# Mutating a minibinder against nitrogen regulatory protein P-II

The target was nitrogen regulatory protein P-II from Bacillota.

Target sequence: MSKMTKIDIIARPEKLEELKGALNAIGVQGMTVSQVFGCGLQKGHTEVYRGQEYSVNLLPMIKLETVVCEVLVEDVLETARQTLQTGRVGDGKIFVYTIDDCMRIRTGTRGSRAIIDDEVVDE

Starting minibinder: NNDDGGSPAQEARNAAEFAERAAELNRLLRILRRRIREGRSGEPRFERYRQRFLKLHGETFAKLAGKKPIYALPLKIRRRQLQRLMEEAAAQQ

Computed backbone of the complex, before any changes:
Amino acid sequence: MSKMTKIDIIARPEKLEELKGALNAIGVQGMTVSQVFGCGLQKGHTEVYRGQEYSVNLLPMIKLETVVCEVLVEDVLETARQTLQTGRVGDGKIFVYTIDDCMRIRTGTRGSRAIIDDEVVDE
Amino acid sequence: NNDDGGSPAQEARNAAEFAERAAELNRLLRILRRRIREGRSGEPRFERYRQRFLKLHGETFAKLAGKKPIYALPLKIRRRQLQRLMEEAAAQQ
């Protein structure tokens, strides 16, 4: 039984192309990317409006989502960390989830077969 | 090889070459895994695909891995992935 793991990577927008390439190089194929805003790591932005102090701490980030079963989670984490790490606040976070099931919409195929690409030239 | 600080053009060529070779390594691993899933890891063509992977991997490592860590790590991971596949194939026999 192949375990399916969803991995969400929150990272700096300028790292996106490098991250995609690095993950492709270890066999990660299907990825979804969205633009998001990060909150909660920034302590230096304070604005005063009408005598009240406000924290302005939304930063543009990207979220890359993928599901793996044939590629080990540890290989994804190691690759992503090497690609994304600068050592400064704002390098991002990676979230790892076990998922119960998935379906390929075109065929109704369920489970890990829905995400495995079997169309490879052989023979 | 004396190209530790290569020009931007040379770095772009290295990245393109790496991407091309990495895609072929990926294709070869997918073929090997498909054959294992189908119970076909004992056929002579399985060993030929394995040898093609090892040759391409070794050539890519020799040419590119020493230039930047961004090339070495994916190649080490692909080699580990092959090793895990071979363990699966042995369990079928």

Every structure and outcome here came from computational prediction, and none was measured in an assay.

## 1. P74F

P74, in binder helix 3, rested against target A25. The predicted affinity of P74F was severely compromised relative to the starting design. The phenylalanine reached target A22, A25 and I26, and binder R52 gained a salt bridge to target E123, but binder F18 lost target A25 and binder R84 lost its salt bridge to target D75. The large ring probably fitted only by displacing its neighbours.

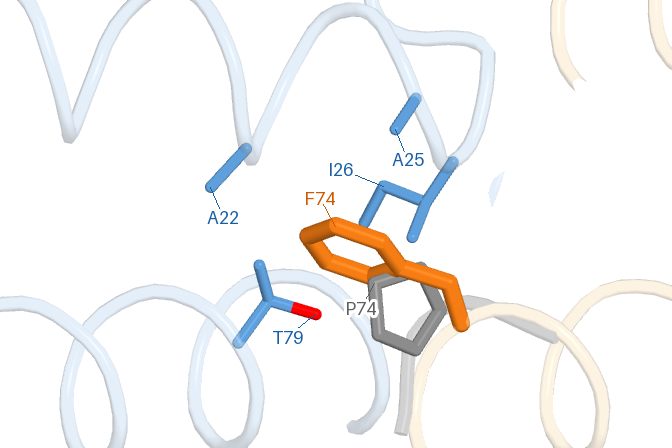
P74F beside target A22, A25, I26 and T79, with the old side chain in gray, the new one in orange and target residues in blue. In every panel, a dashed line is a polar contact in that particular model; the description keeps to bonds found in a majority of the models.

## 2. A22V

The binder's own A22, in helix 1, also sat against target A25. The A22V variant was predicted to bind far less avidly than the current lead, still the starting design. It could not be placed reliably on the target. The likeliest reading is that this alanine-to-alanine contact left no room for a branched side chain.

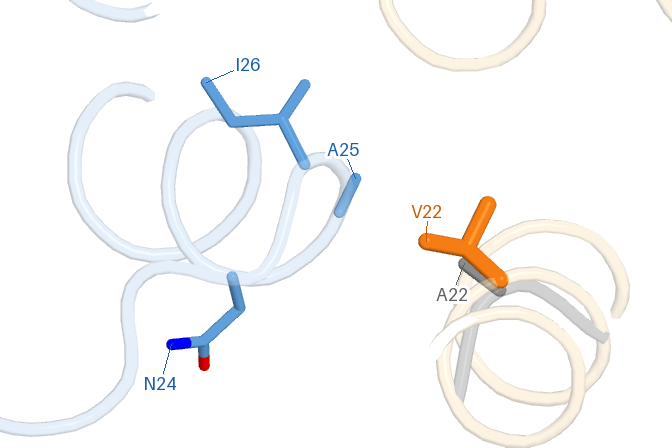
Binder A22V superimposed on the earlier design's pose, with target N24, A25 and I26.

## 3. L73P

L73, in binder helix 3, lay against target E78 and Q82. All told, the L73P variant bound much more weakly in the prediction, and no trustworthy complex emerged. Proline lacks both leucine's reach and a backbone NH, so it may have removed packing and distorted the helix at once.

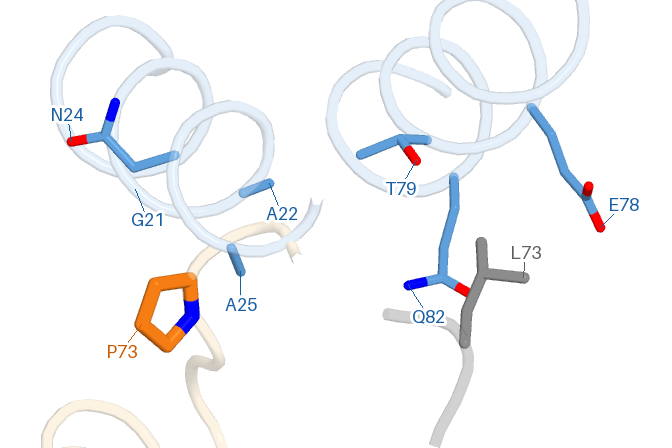
L73P overlaid on the earlier design's pose, with target residues including A25, E78, T79 and Q82.

## 4. Q81W

Q81, further along binder helix 3, hydrogen-bonded to the backbone of target I26. Modelled engagement of the target by Q81W waned sharply. The binding geometry was too uncertain to interpret, but a rigid indole was probably too bulky here and poorly shaped to replace the amide's hydrogen bond.

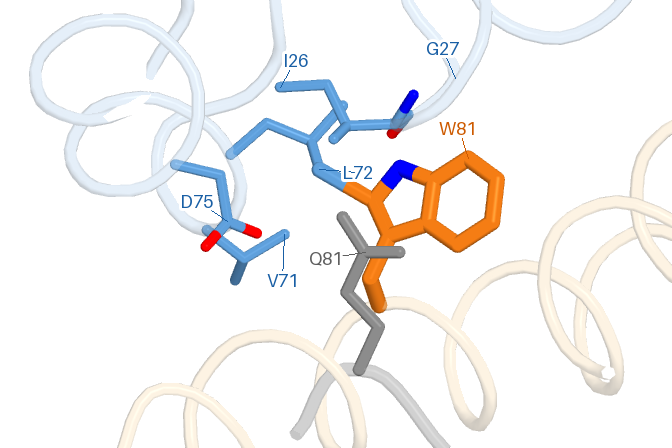
Q81W with target I26, G27, V71, L72 and D75.

## 5. R33N

R33, in binder helix 1, leaned on E70 in a target loop. Predicted binding by R33N resembled that of the current lead. The asparagine hydrogen-bonded to the same glutamate, so one modest contact apparently replaced another. The mutation was not kept.

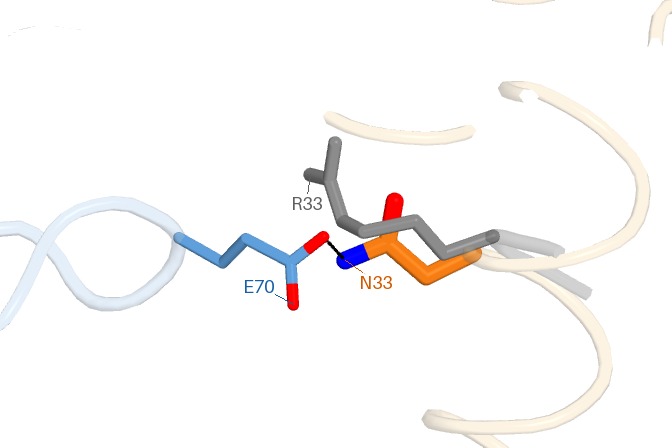
R33N next to target E70.

## 6. R40Y

R40 sat in a binder loop and made no lasting contact with the target. Computed affinity for R40Y was compromised. The tyrosine found no steady partner either, but contacts shifted elsewhere. Binder R52 and I70 picked up target E123 and E18, respectively, while binder R33 and R45 lost their packing against target E70 and E123, and binder Y49 lost its hydrogen bond to target D122. The effect seemed indirect, perhaps from removing positive charge near the target's acidic tail.

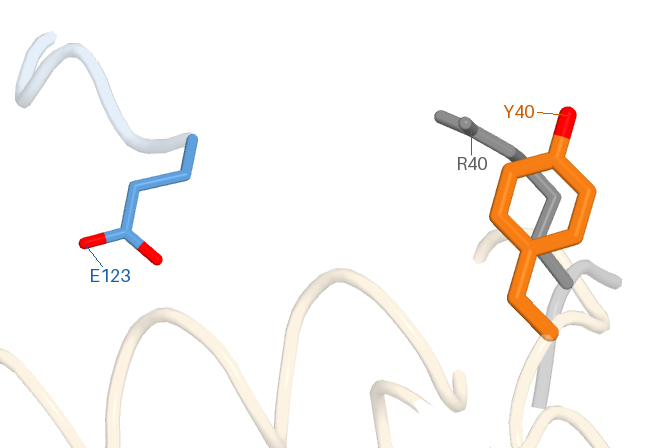
R40Y with target E123.

## 7. R35N

R35, in binder helix 1, formed a salt bridge with target D122. The R35N variant was expected to bind about as well as the current lead and was not carried forward. Asparagine made no persistent target contact, and binder R27 lost its hydrogen bond to the backbone of target V121. These interactions probably contributed little, as is common for polar contacts that compete with water.

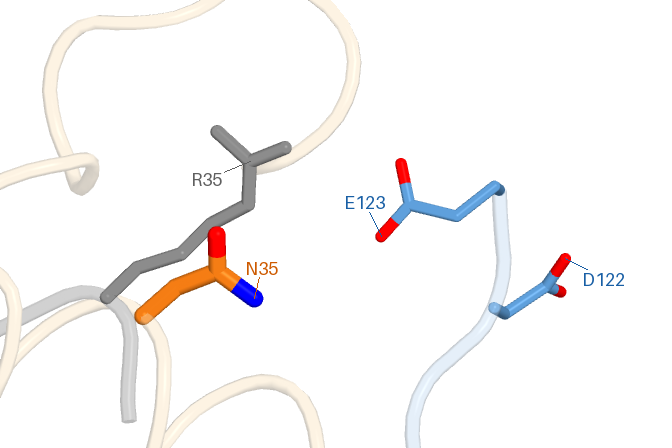
R35N with target D122 and E123.

## 8. I77K

I77, in binder helix 3, nestled against target I26 and D75. All told, I77K was predicted to bind far more weakly, with no dependable bound arrangement. Lysine might look like a good partner for the aspartate, but the hydrophobic contact with target I26 probably mattered more, and burying a charge there would be costly.

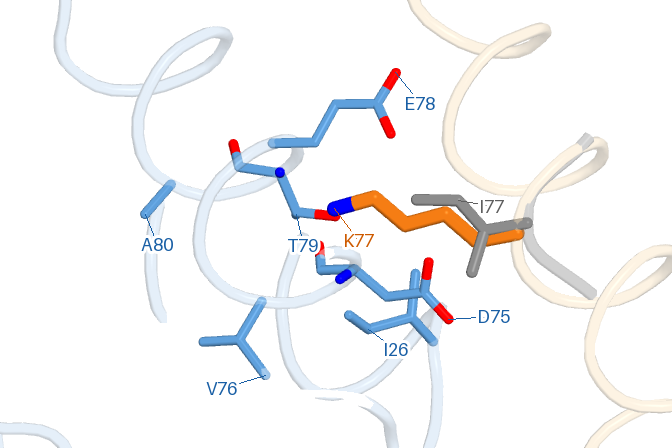
I77K placed on the earlier design's pose, with target residues including I26, D75, E78 and T79.

## 9. R78Y

R78, in binder helix 3, hydrogen-bonded to the backbone of target A25 and I26 and packed against the latter. Predicted engagement by R78Y waned greatly. Tyrosine contacted only target A25, through packing and a backbone hydrogen bond. Binder F18 and R30 lost their packing against target A25 and D117, and the salt bridge from binder R84 to target D75 broke. As with P74F, an aromatic ring near target A25 seemed to push other contacts apart.

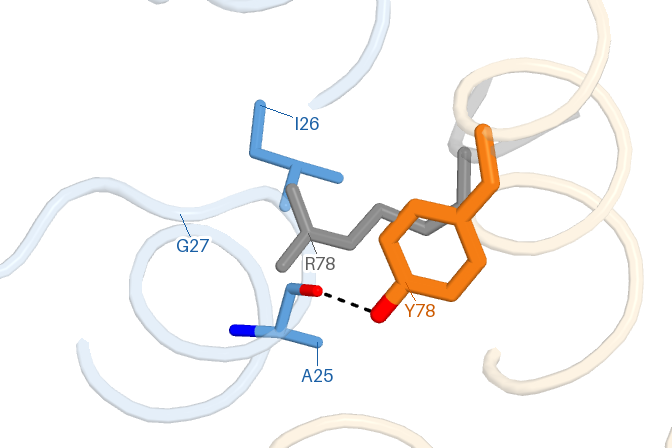
R78Y beside target A25, I26 and G27.

## 10. R78I

This mutation replaced the same binder arginine, with its hydrogen bonds to the backbone of target A25 and I26. Predicted binding by R78I surpassed that of the starting design, making it the current lead.

Isoleucine settled against target A25, and binder N26 gained a hydrogen bond to that residue's backbone. Binder I70 and I77 added packing against target E18 and E78, although binder R30 lost target D117 and binder R80 lost its salt bridge to target D75. A compact hydrophobic side chain probably allowed a closer fit than arginine or tyrosine, while helix 1 took over the backbone hydrogen bonding.

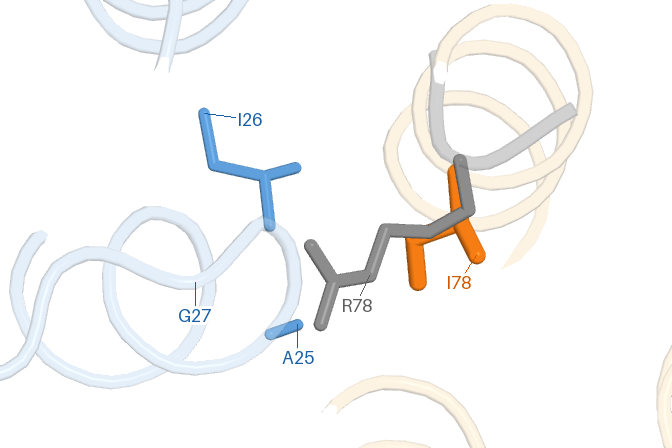
R78I beside target A25, I26 and G27.

## 11. R33E

In the R78I background, binder R33 both touched target E70 and formed a salt bridge with it. The predicted affinity of R33E was compromised. The new glutamate stayed against target E70, putting like charges together, while binder P74 and I78 gained contacts with target A22 and I26. Since neutral asparagine had been tolerated in the starting design, repulsion seemed a better explanation than a strict need for arginine.

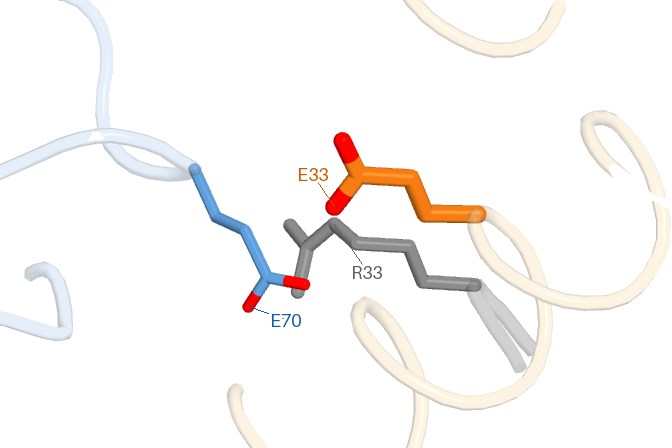
R33E next to target E70.

## 12. R34F

R34, in binder helix 1, only grazed target D118 and V120 in the current lead. The R34F variant was predicted to bind about as well as that lead and was not kept. Phenylalanine found no stable contact. Binder R30 slipped off target V120, while binder P74 and I78 again picked up target A22 and I26. Position 34 was probably too loosely engaged for the swap to matter.

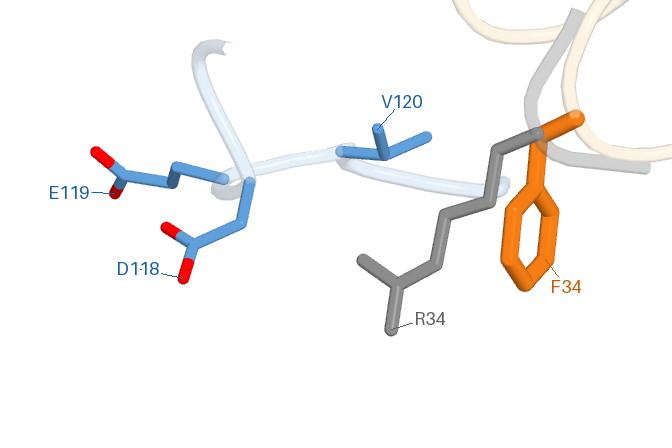
R34F with target D118, E119 and V120.

## 13. N26S

N26, in binder helix 1, hydrogen-bonded to the backbone of target A25 and G27. Computed engagement by N26S waned. Serine merely brushed target N24, A25, G27 and Q29, apparently too short to keep those bonds. Binder R33 also lost its salt bridge to target E70, and gains elsewhere, including a salt bridge from binder R30 to target D117, did not compensate.

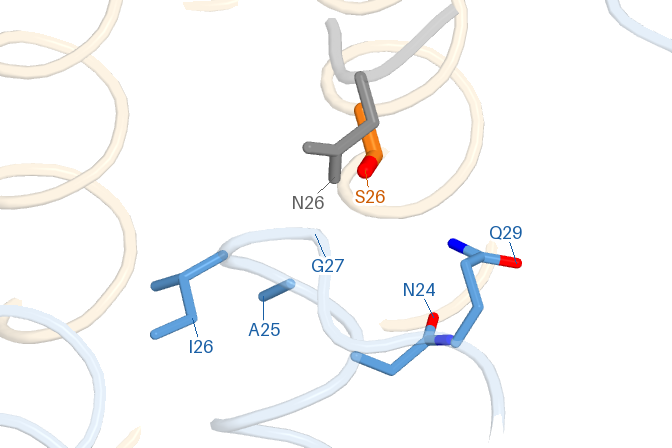
N26S with target N24, A25, I26, G27 and Q29.

## 14. N26Q

N26Q added a methylene to the same binder asparagine, whose amide had reached the backbone of target A25 and G27. All told, the variant was predicted to bind more strongly, and R78I+N26Q became the current lead.

Glutamine hydrogen-bonded to the backbone of target A25 and I26 and lay against target I26 and G27. Binder P74 lost its contact with target A25, and binder Q81 lost a hydrogen bond to target D75. Taken with the serine result, this suggested that reach mattered: the longer side chain could bond to the backbone and add packing too.

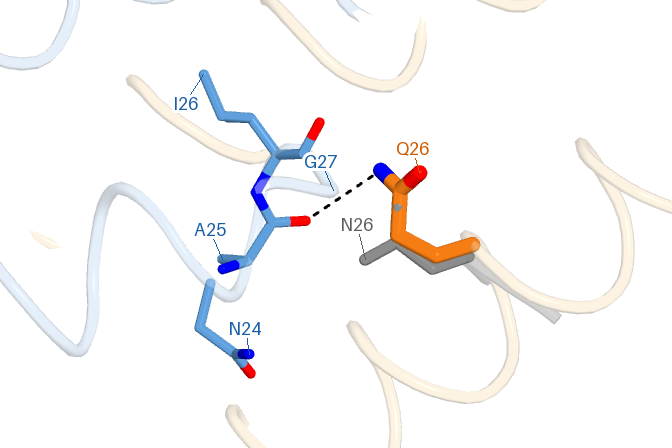
N26Q with target N24, A25, I26 and G27.

## 15. Q81N

Binder Q81 still hydrogen-bonded to the backbone of target I26. Predicted binding by Q81N trailed that of the current lead. The shorter amide bonded to target D75 instead, and binder I77 lost target E78 and T79, although the backbone of binder P69 gained a hydrogen bond to target Q82. With tryptophan also disfavoured, this site seemed to need a slim polar side chain long enough to reach the target backbone.

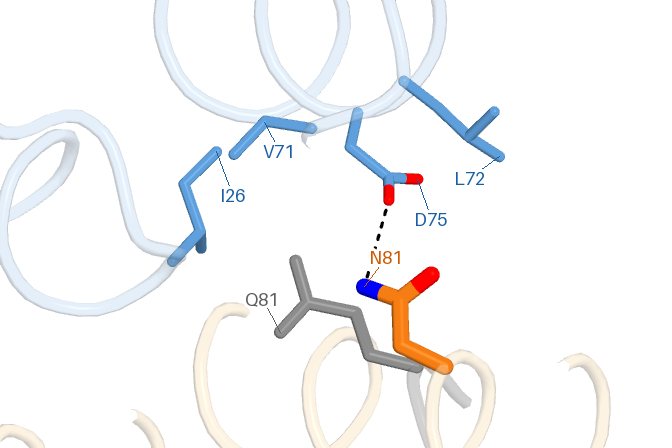
Q81N with target I26, V71, L72 and D75.

## 16. R35Y

Binder R35 retained its salt bridge to target D122 in the current lead. Modelled affinity for R35Y was essentially unaltered, and the mutation was not adopted. Tyrosine lay against the same aspartate and hydrogen-bonded to it. Because asparagine had been tolerated without any steady contact, this position probably contributed little either way.

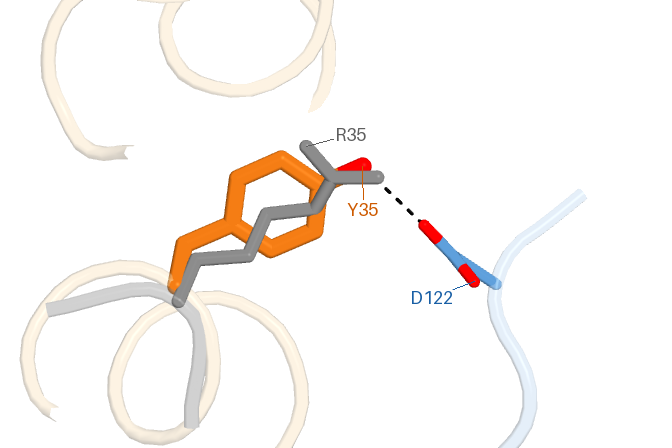
R35Y next to target D122.

## 17. R48Y

R48, in binder helix 2, had no consistent partner on the target. The R48Y variant was expected to bind about as well as the current lead, which stayed in place. Tyrosine made no steady contact either, so the position probably lay too far from the target to matter.

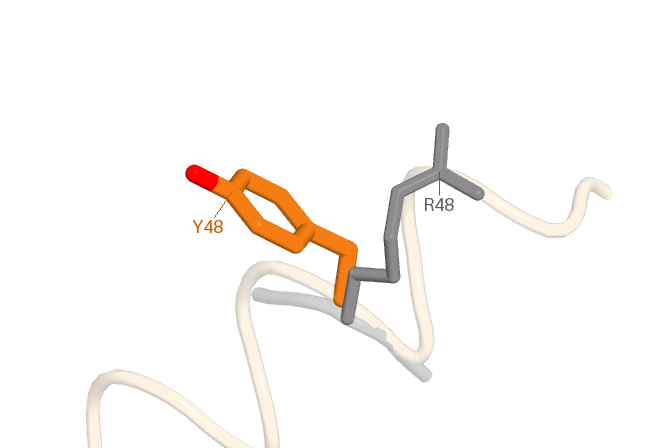
R48Y, with no target residue near enough to be drawn.

## The final design and what this target wants

The best design overall was N26Q+R78I, which had a confidently modelled interface and was predicted to bind far better than the starting minibinder.

Final sequence: NNDDGGSPAQEARNAAEFAERAAELQRLLRILRRRIREGRSGEPRFERYRQRFLKLHGETFAKLAGKKPIYALPLKIIRRQLQRLMEEAAAQQ

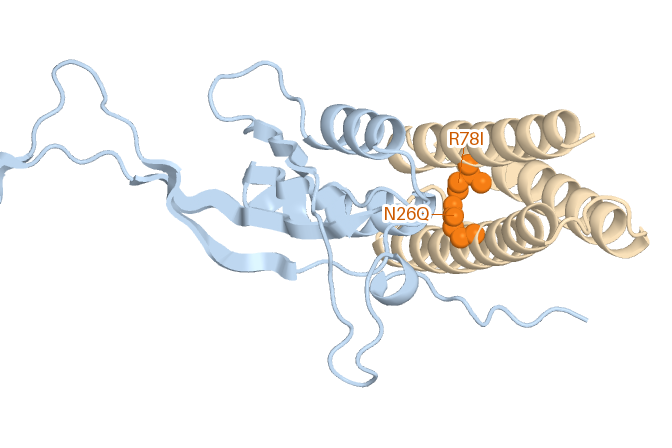
The whole final complex, with the target in pale blue, the binder in pale orange and the side chains of N26Q+R78I as orange spheres.

The predictions favoured a close fit around target A25, I26 and G27 and the neighbouring target helix from D75 to Q82. On the binder, that meant a small alanine at 22, leucine at 73, and isoleucines at 77 and 78. Binder I78 had no steady target contact in the final complex, so its benefit may have lain in letting its neighbours settle. Glutamine was preferred at binder positions 26 and 81, where it reached the target backbone and shorter side chains did worse.

Around that core, binder arginines paired with target E70, D75, E78 and D122. The peripheral positions tested were mostly more forgiving: binder 33, 34, 35 and 48 accepted neutral replacements without clear gain, though tyrosine at loop position 40 weakened predicted binding.

The predictions argued against extra bulk at binder 22, aromatic rings at 74, 78 or 81, proline at 73, lysine at 77, and a negative charge at 33 facing target E70.